# Mutating a minibinder against a Tdi1 domain protein

The target is a T6SS immunity protein Tdi1 C-terminal domain-containing protein from Pseudoxanthomonas.

Target sequence: MAITLDELSVALGEAGRDTLLADWHWLTGEGVQPLMLTLAGDAFVQLVGDDGIYLLDCAQGLLQKVADDVPEFLAQLGNADFVADAFRFDLVAPRIREGGLPAAGQVLALRVPLPLGGLLETDNLEPAELAAHFALTGQLHAQVAALAPGQAVSDISFATE

Starting binder: SDEEWDEILKEIRMLARLFDLDEEEFEEVLEAMREYFEQHGFDPGLLKALGKAIQKVYRRRRQ

Every structure and binding outcome here is computed, and none is measured.

## Trial 1: D to S at position 22

Problem: How does a binder with D to S at position 22 compare with the reference, the best design so far?

Solution: It is predicted to bind about as well. Neither residue makes a lasting target contact from this loop, so the starting design remains the reference.

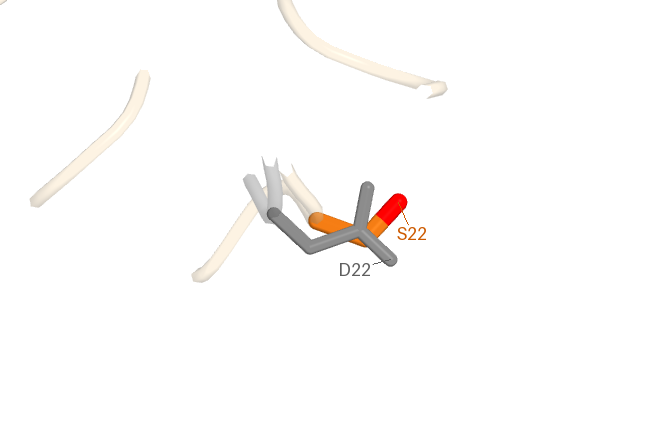
D to S at binder position 22, with the old side chain gray and the new one orange; target residues, blue in close-ups, are too distant to appear. Here and below, any dashes link polar atoms that lie close in one sampled model; the discussion ignores those that don't recur across predictions.

## Trial 2: Q to T at position 55

Problem: Would you expect Q to T at position 55 to loosen the binder's hold?

Solution: Yes, the predicted hold is far looser. In helix 3, binder Q55 rests against target V70 and hydrogen-bonds to its backbone. The variant cannot be placed reliably, perhaps because threonine is too short to reach.

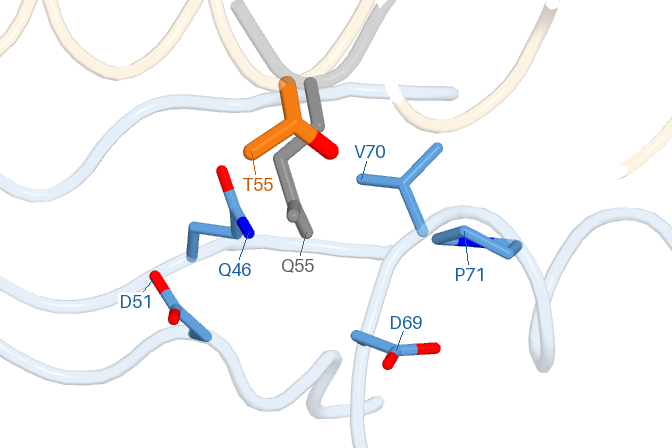
Q to T at position 55, near target D69, V70 and P71.

## Trial 3: R to D at position 62

Problem: Were the binder to carry R to D at position 62, how would it fare?

Solution: Likely on par with the reference. Binder R62, ending helix 3, hydrogen-bonds to target Q46 and D50 and forms a salt bridge with D51. Aspartate instead meets target V48 and the G49 backbone, which may compensate. R62 stays.

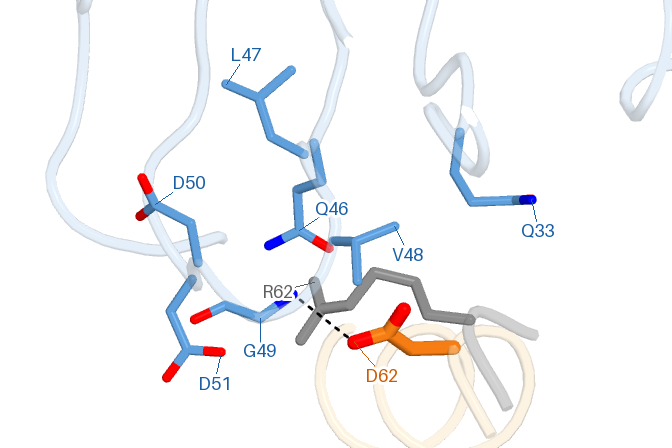
R to D at position 62, near target Q46, V48, G49 and D51.

## Trial 4: G to A at position 51

Problem: Identify the impact of G to A at position 51 on binding strength.

Solution: Predicted strength falls sharply. Binder G51 in helix 3 grazes target V70, P71 and L74. Alanine yields no trustworthy complex, suggesting that even a methyl group crowds this spot.

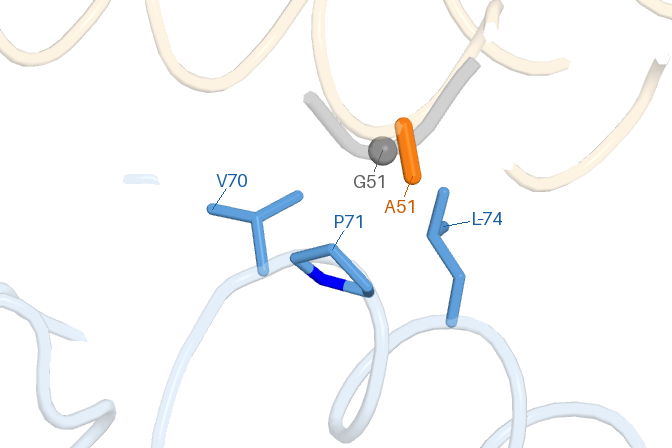
G to A at position 51, near target V70, P71 and L74.

## Trial 5: L to E at position 18

Problem: Describe how the variant with L to E at position 18 binds.

Solution: It is predicted to bind far more weakly than the reference. Binder L18 in helix 1 lies against target L5 and M36, while the variant finds no dependable position. A negative charge probably suits neither these nonpolar residues nor nearby target D6.

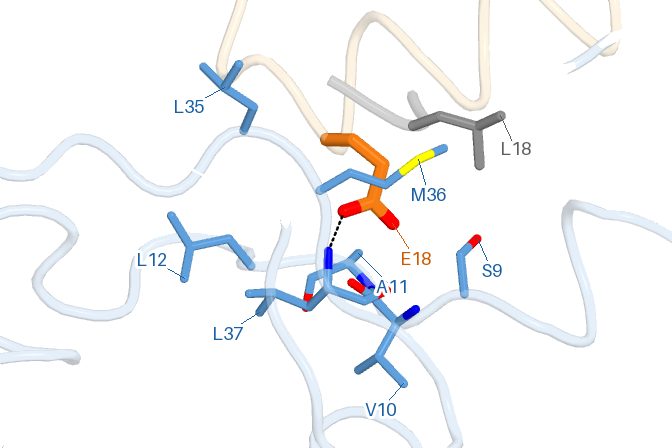
L to E at position 18, near target S9, L12 and M36.

## Trial 6: R to Q at position 17, R to A at position 61

Problem: Would you expect R to Q at position 17 with R to A at position 61 to loosen the hold?

Solution: Yes, greatly, in the prediction, which leaves the binder's placement uncertain. Binder R17 in helix 1 loses its salt bridge with target D6. Binder R61 in helix 3 had leaned on target R17 despite their like charges. Either mutation could be responsible.

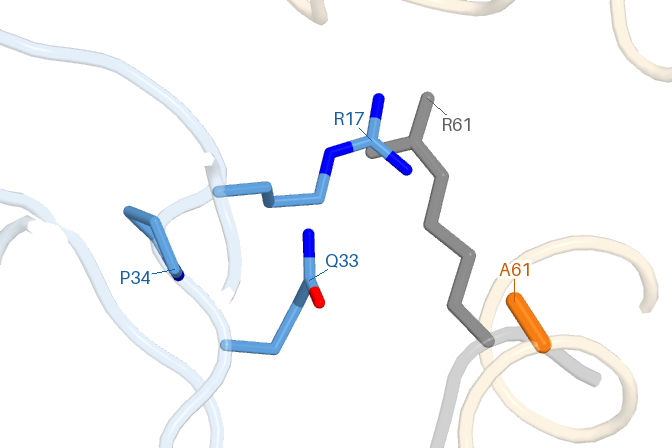
R to A at position 61, near target R17, Q33 and P34.

## Trial 7: L to Y at position 50

Problem: How would the binder fare with L to Y at position 50?

Solution: Likely far worse than the reference. Binder L50 in helix 3 makes nonpolar contact with target L74. No convincing arrangement emerges with tyrosine, whose ring may be too bulky.

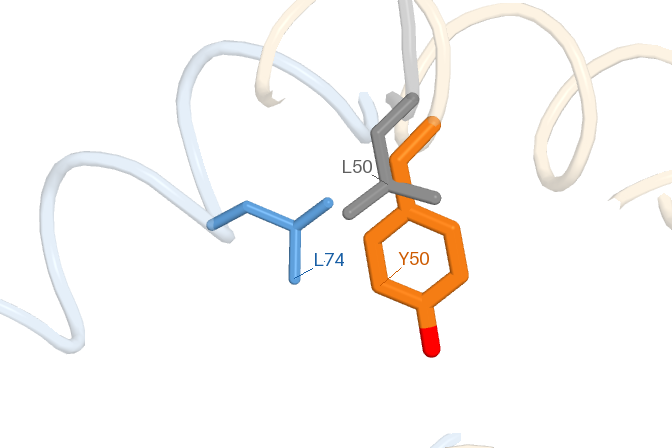
L to Y at position 50, near target L74.

## Trial 8: Q to K at position 55, Y to M at position 58

Problem: Identify the impact of Q to K at position 55 with Y to M at position 58.

Solution: Predicted binding strength increases, and this becomes the reference. Binder K55 gives up the hydrogen bond to target V70 but lies along V70 and P71, forming salt bridges with target D51 and D69. Binder M58 only brushes target L35, where tyrosine sat firmly. The charge pairing may help, but neither mutation is tested alone.

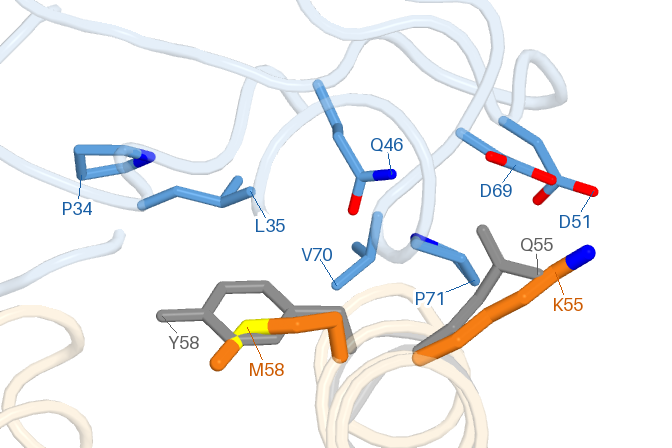
Q to K at position 55 and Y to M at position 58, near target L35, D51, D69 and V70.

## Trial 9: D to G at position 20

Problem: Describe how the variant with D to G at position 20 binds.

Solution: It is predicted to bind more weakly than the reference. Binder D20, in the loop after helix 1, touches target L12; glycine instead makes a backbone hydrogen bond to target R17. Binder L15 and L18 also slip off target L74 and L5, though other contacts form, so the cause is unclear.

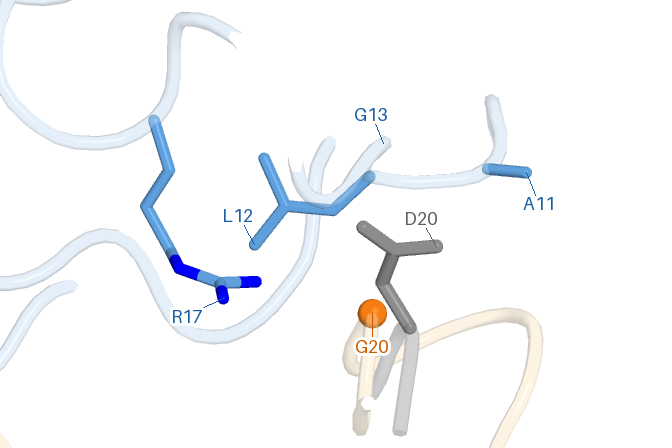
D to G at position 20, near target L12, G13 and R17.

## Trial 10: F to M at position 19

Problem: Would you expect F to M at position 19 to loosen the hold?

Solution: No, the predicted hold is much tighter, making this the reference. Binder F19 in helix 1 contacts target L35, M36, F73 and L74; methionine retains only L35 and M36. Meanwhile binder M14 reaches target D6, binder L18 shifts to target S9, and binder L50 meets target L74. A slimmer, flexible side chain may let the helices settle better.

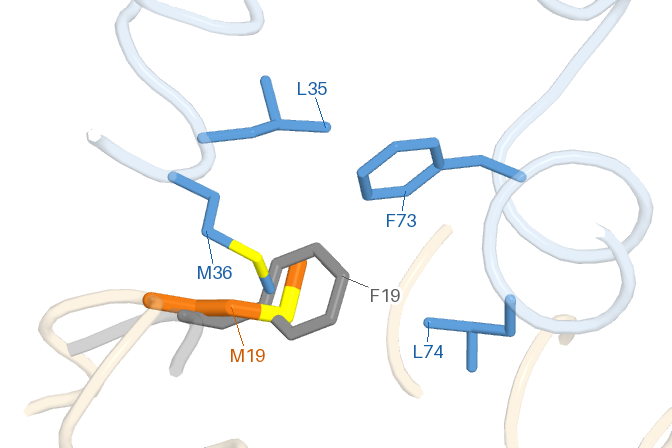
F to M at position 19, near target L35, M36, F73 and L74.

## Trial 11: L to K at position 18

Problem: Were the binder to carry L to K at position 18, how would it fare?

Solution: Likely on par with the reference, which stays. Leucine touches target S9, whereas lysine adds a salt bridge with target D6 and hydrogen bonds to D6, S9 and the L12 backbone. Binder K55 and R59 lose salt bridges with target D69 and D51, possibly cancelling the gain.

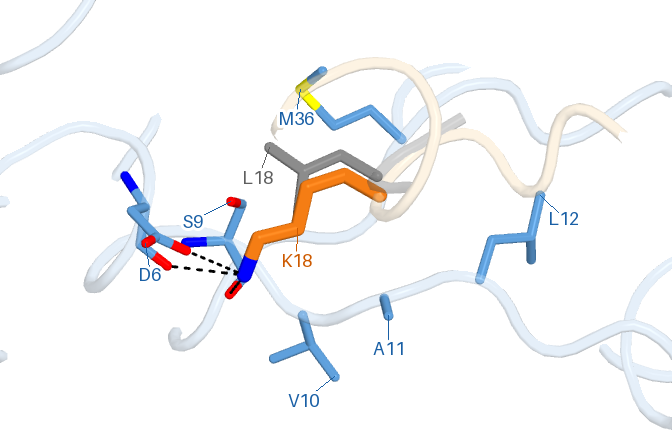
L to K at position 18, near target D6, S9, A11 and L12.

## Trial 12: M to F at position 14, L to K at position 18, K to Q at position 55

Problem: Identify the combined impact of M to F at position 14, L to K at position 18 and K to Q at position 55.

Solution: Predicted strength increases, and all are carried forward. In helix 1, binder F14 covers target L5 as well as D6, and binder K18 repeats its polar network. Binder Q55 trades the salt bridge with target D69 for the V70 backbone hydrogen bond. Lysine alone made little difference, so the gain presumably needs at least one other mutation.

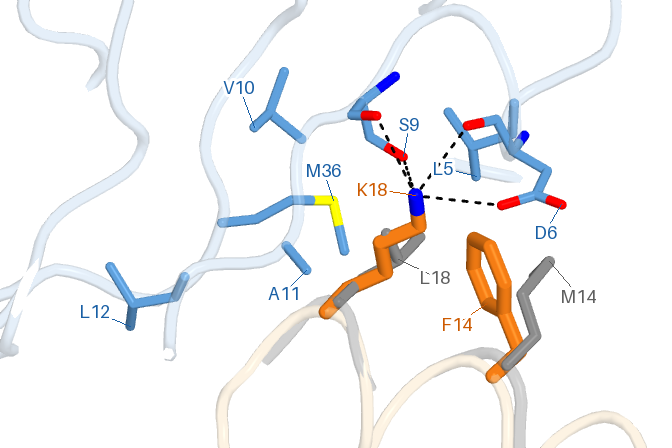
M to F at position 14 and L to K at position 18, near target L5, D6 and S9.

## Trial 13: K to H at position 18, L to Y at position 47

Problem: Describe how the variant with K to H at position 18 and L to Y at position 47 binds.

Solution: It is predicted to bind more weakly than the reference. Binder H18 still hydrogen-bonds to target D6 but lacks the salt bridge and backbone bonds. In helix 3, binder L47 nestles against target L74 and A75, while tyrosine only skims L74. Either loss could matter.

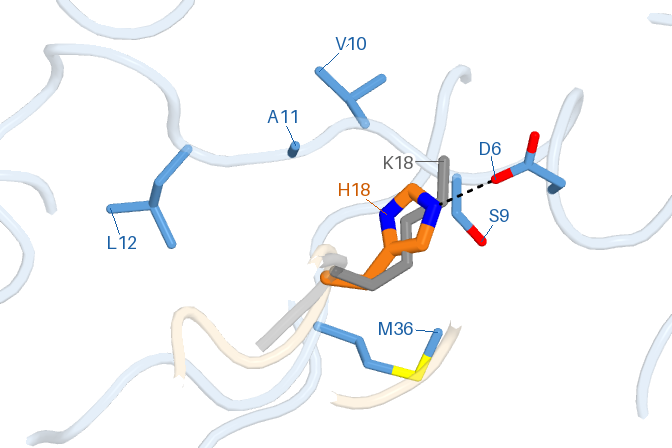
K to H at position 18, near target D6, S9, V10 and M36.

## Trial 14: D to G at position 20, E to A at position 35, M to L at position 58

Problem: Would you expect D to G at position 20, E to A at position 35 and M to L at position 58 to loosen the hold?

Solution: No, the predicted hold is about the same, and none is kept. Binder G20 swaps the salt bridge with target R17 for a backbone hydrogen bond. Binder L58 sits closer against target L35 than methionine does, perhaps compensating. Binder position 35, in helix 2, makes no lasting contact either way.

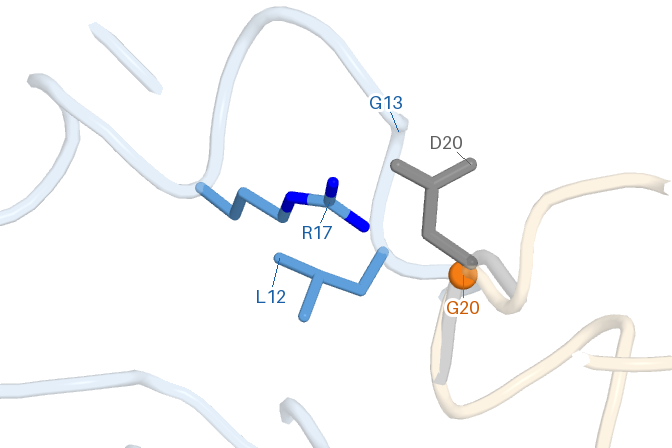
D to G at position 20, near target L12, G13 and R17.

## Trial 15: D to G at position 20, M to L at position 58

Problem: How would the binder fare with just D to G at position 20 and M to L at position 58?

Solution: Likely on par with the reference, which stays. Binder G20 hydrogen-bonds through its backbone to target L12 and R17, and binder L58 again meets target L35. The cost of glycine in trial 9 apparently depends on the surrounding sequence.

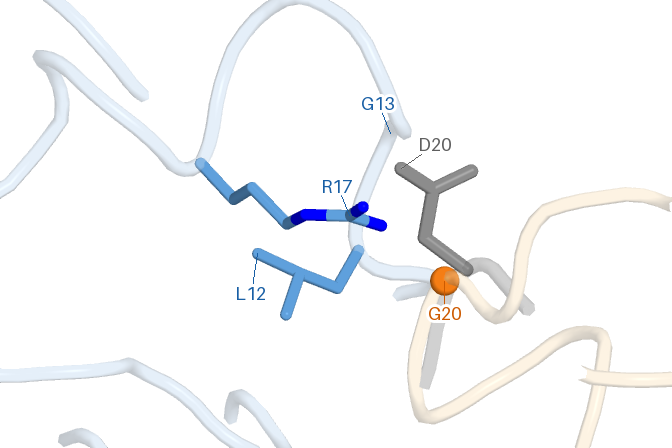
D to G at position 20, near target L12, G13 and R17.

## Trial 16: D to S at position 22

Problem: Identify the impact of D to S at position 22 on the current reference.

Solution: Predicted strength is essentially unaffected. This loop position still has no lasting target contact, and D22 stays.

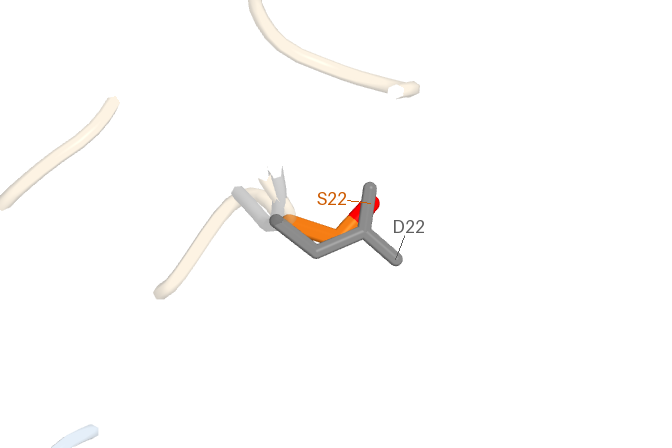
D to S at position 22, with no target residue close enough to draw.

## What the predictions favor

The best design comes from trial 12, with a confidently modelled interface and far better predicted binding than the start. It differs by F14, K18, M19 and M58.

Final binder: SDEEWDEILKEIRFLARKMDLDEEEFEEVLEAMREYFEQHGFDPGLLKALGKAIQKVMRRRRQ

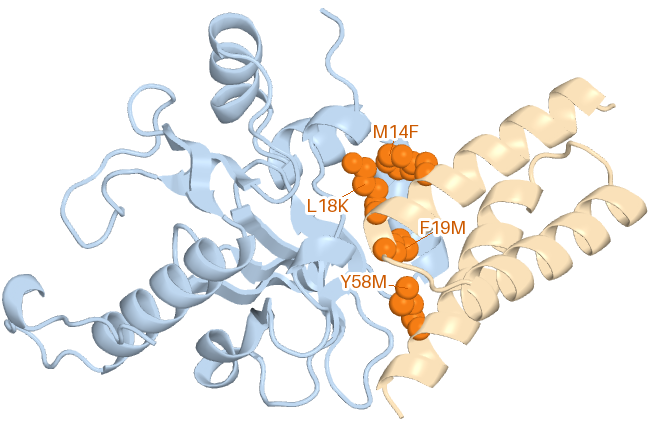
The final complex, with the target pale blue, the binder pale orange and the changed side chains as orange spheres.

In binder helix 1, the predictions favor methionine over phenylalanine at position 19, although it makes no steady target contact in the final design. F14 covers target L5, while R17 and K18 supply positive charge to target D6. In the following loop, D20 pairs with target R17.

Against the nonpolar patch around target V70 and L74, they favor binder leucines at 15, 47 and 50, isoleucine at 54, glycine at 51, and a long polar side chain, glutamine or lysine, at 55. Binder R59 and R62 pair with target D51, though position 62 tolerates aspartate.

They disfavor glutamate at binder position 18, tyrosine at 50, alanine at 51 and threonine at 55, as well as removing R17 and R61 together or combining H18 with Y47.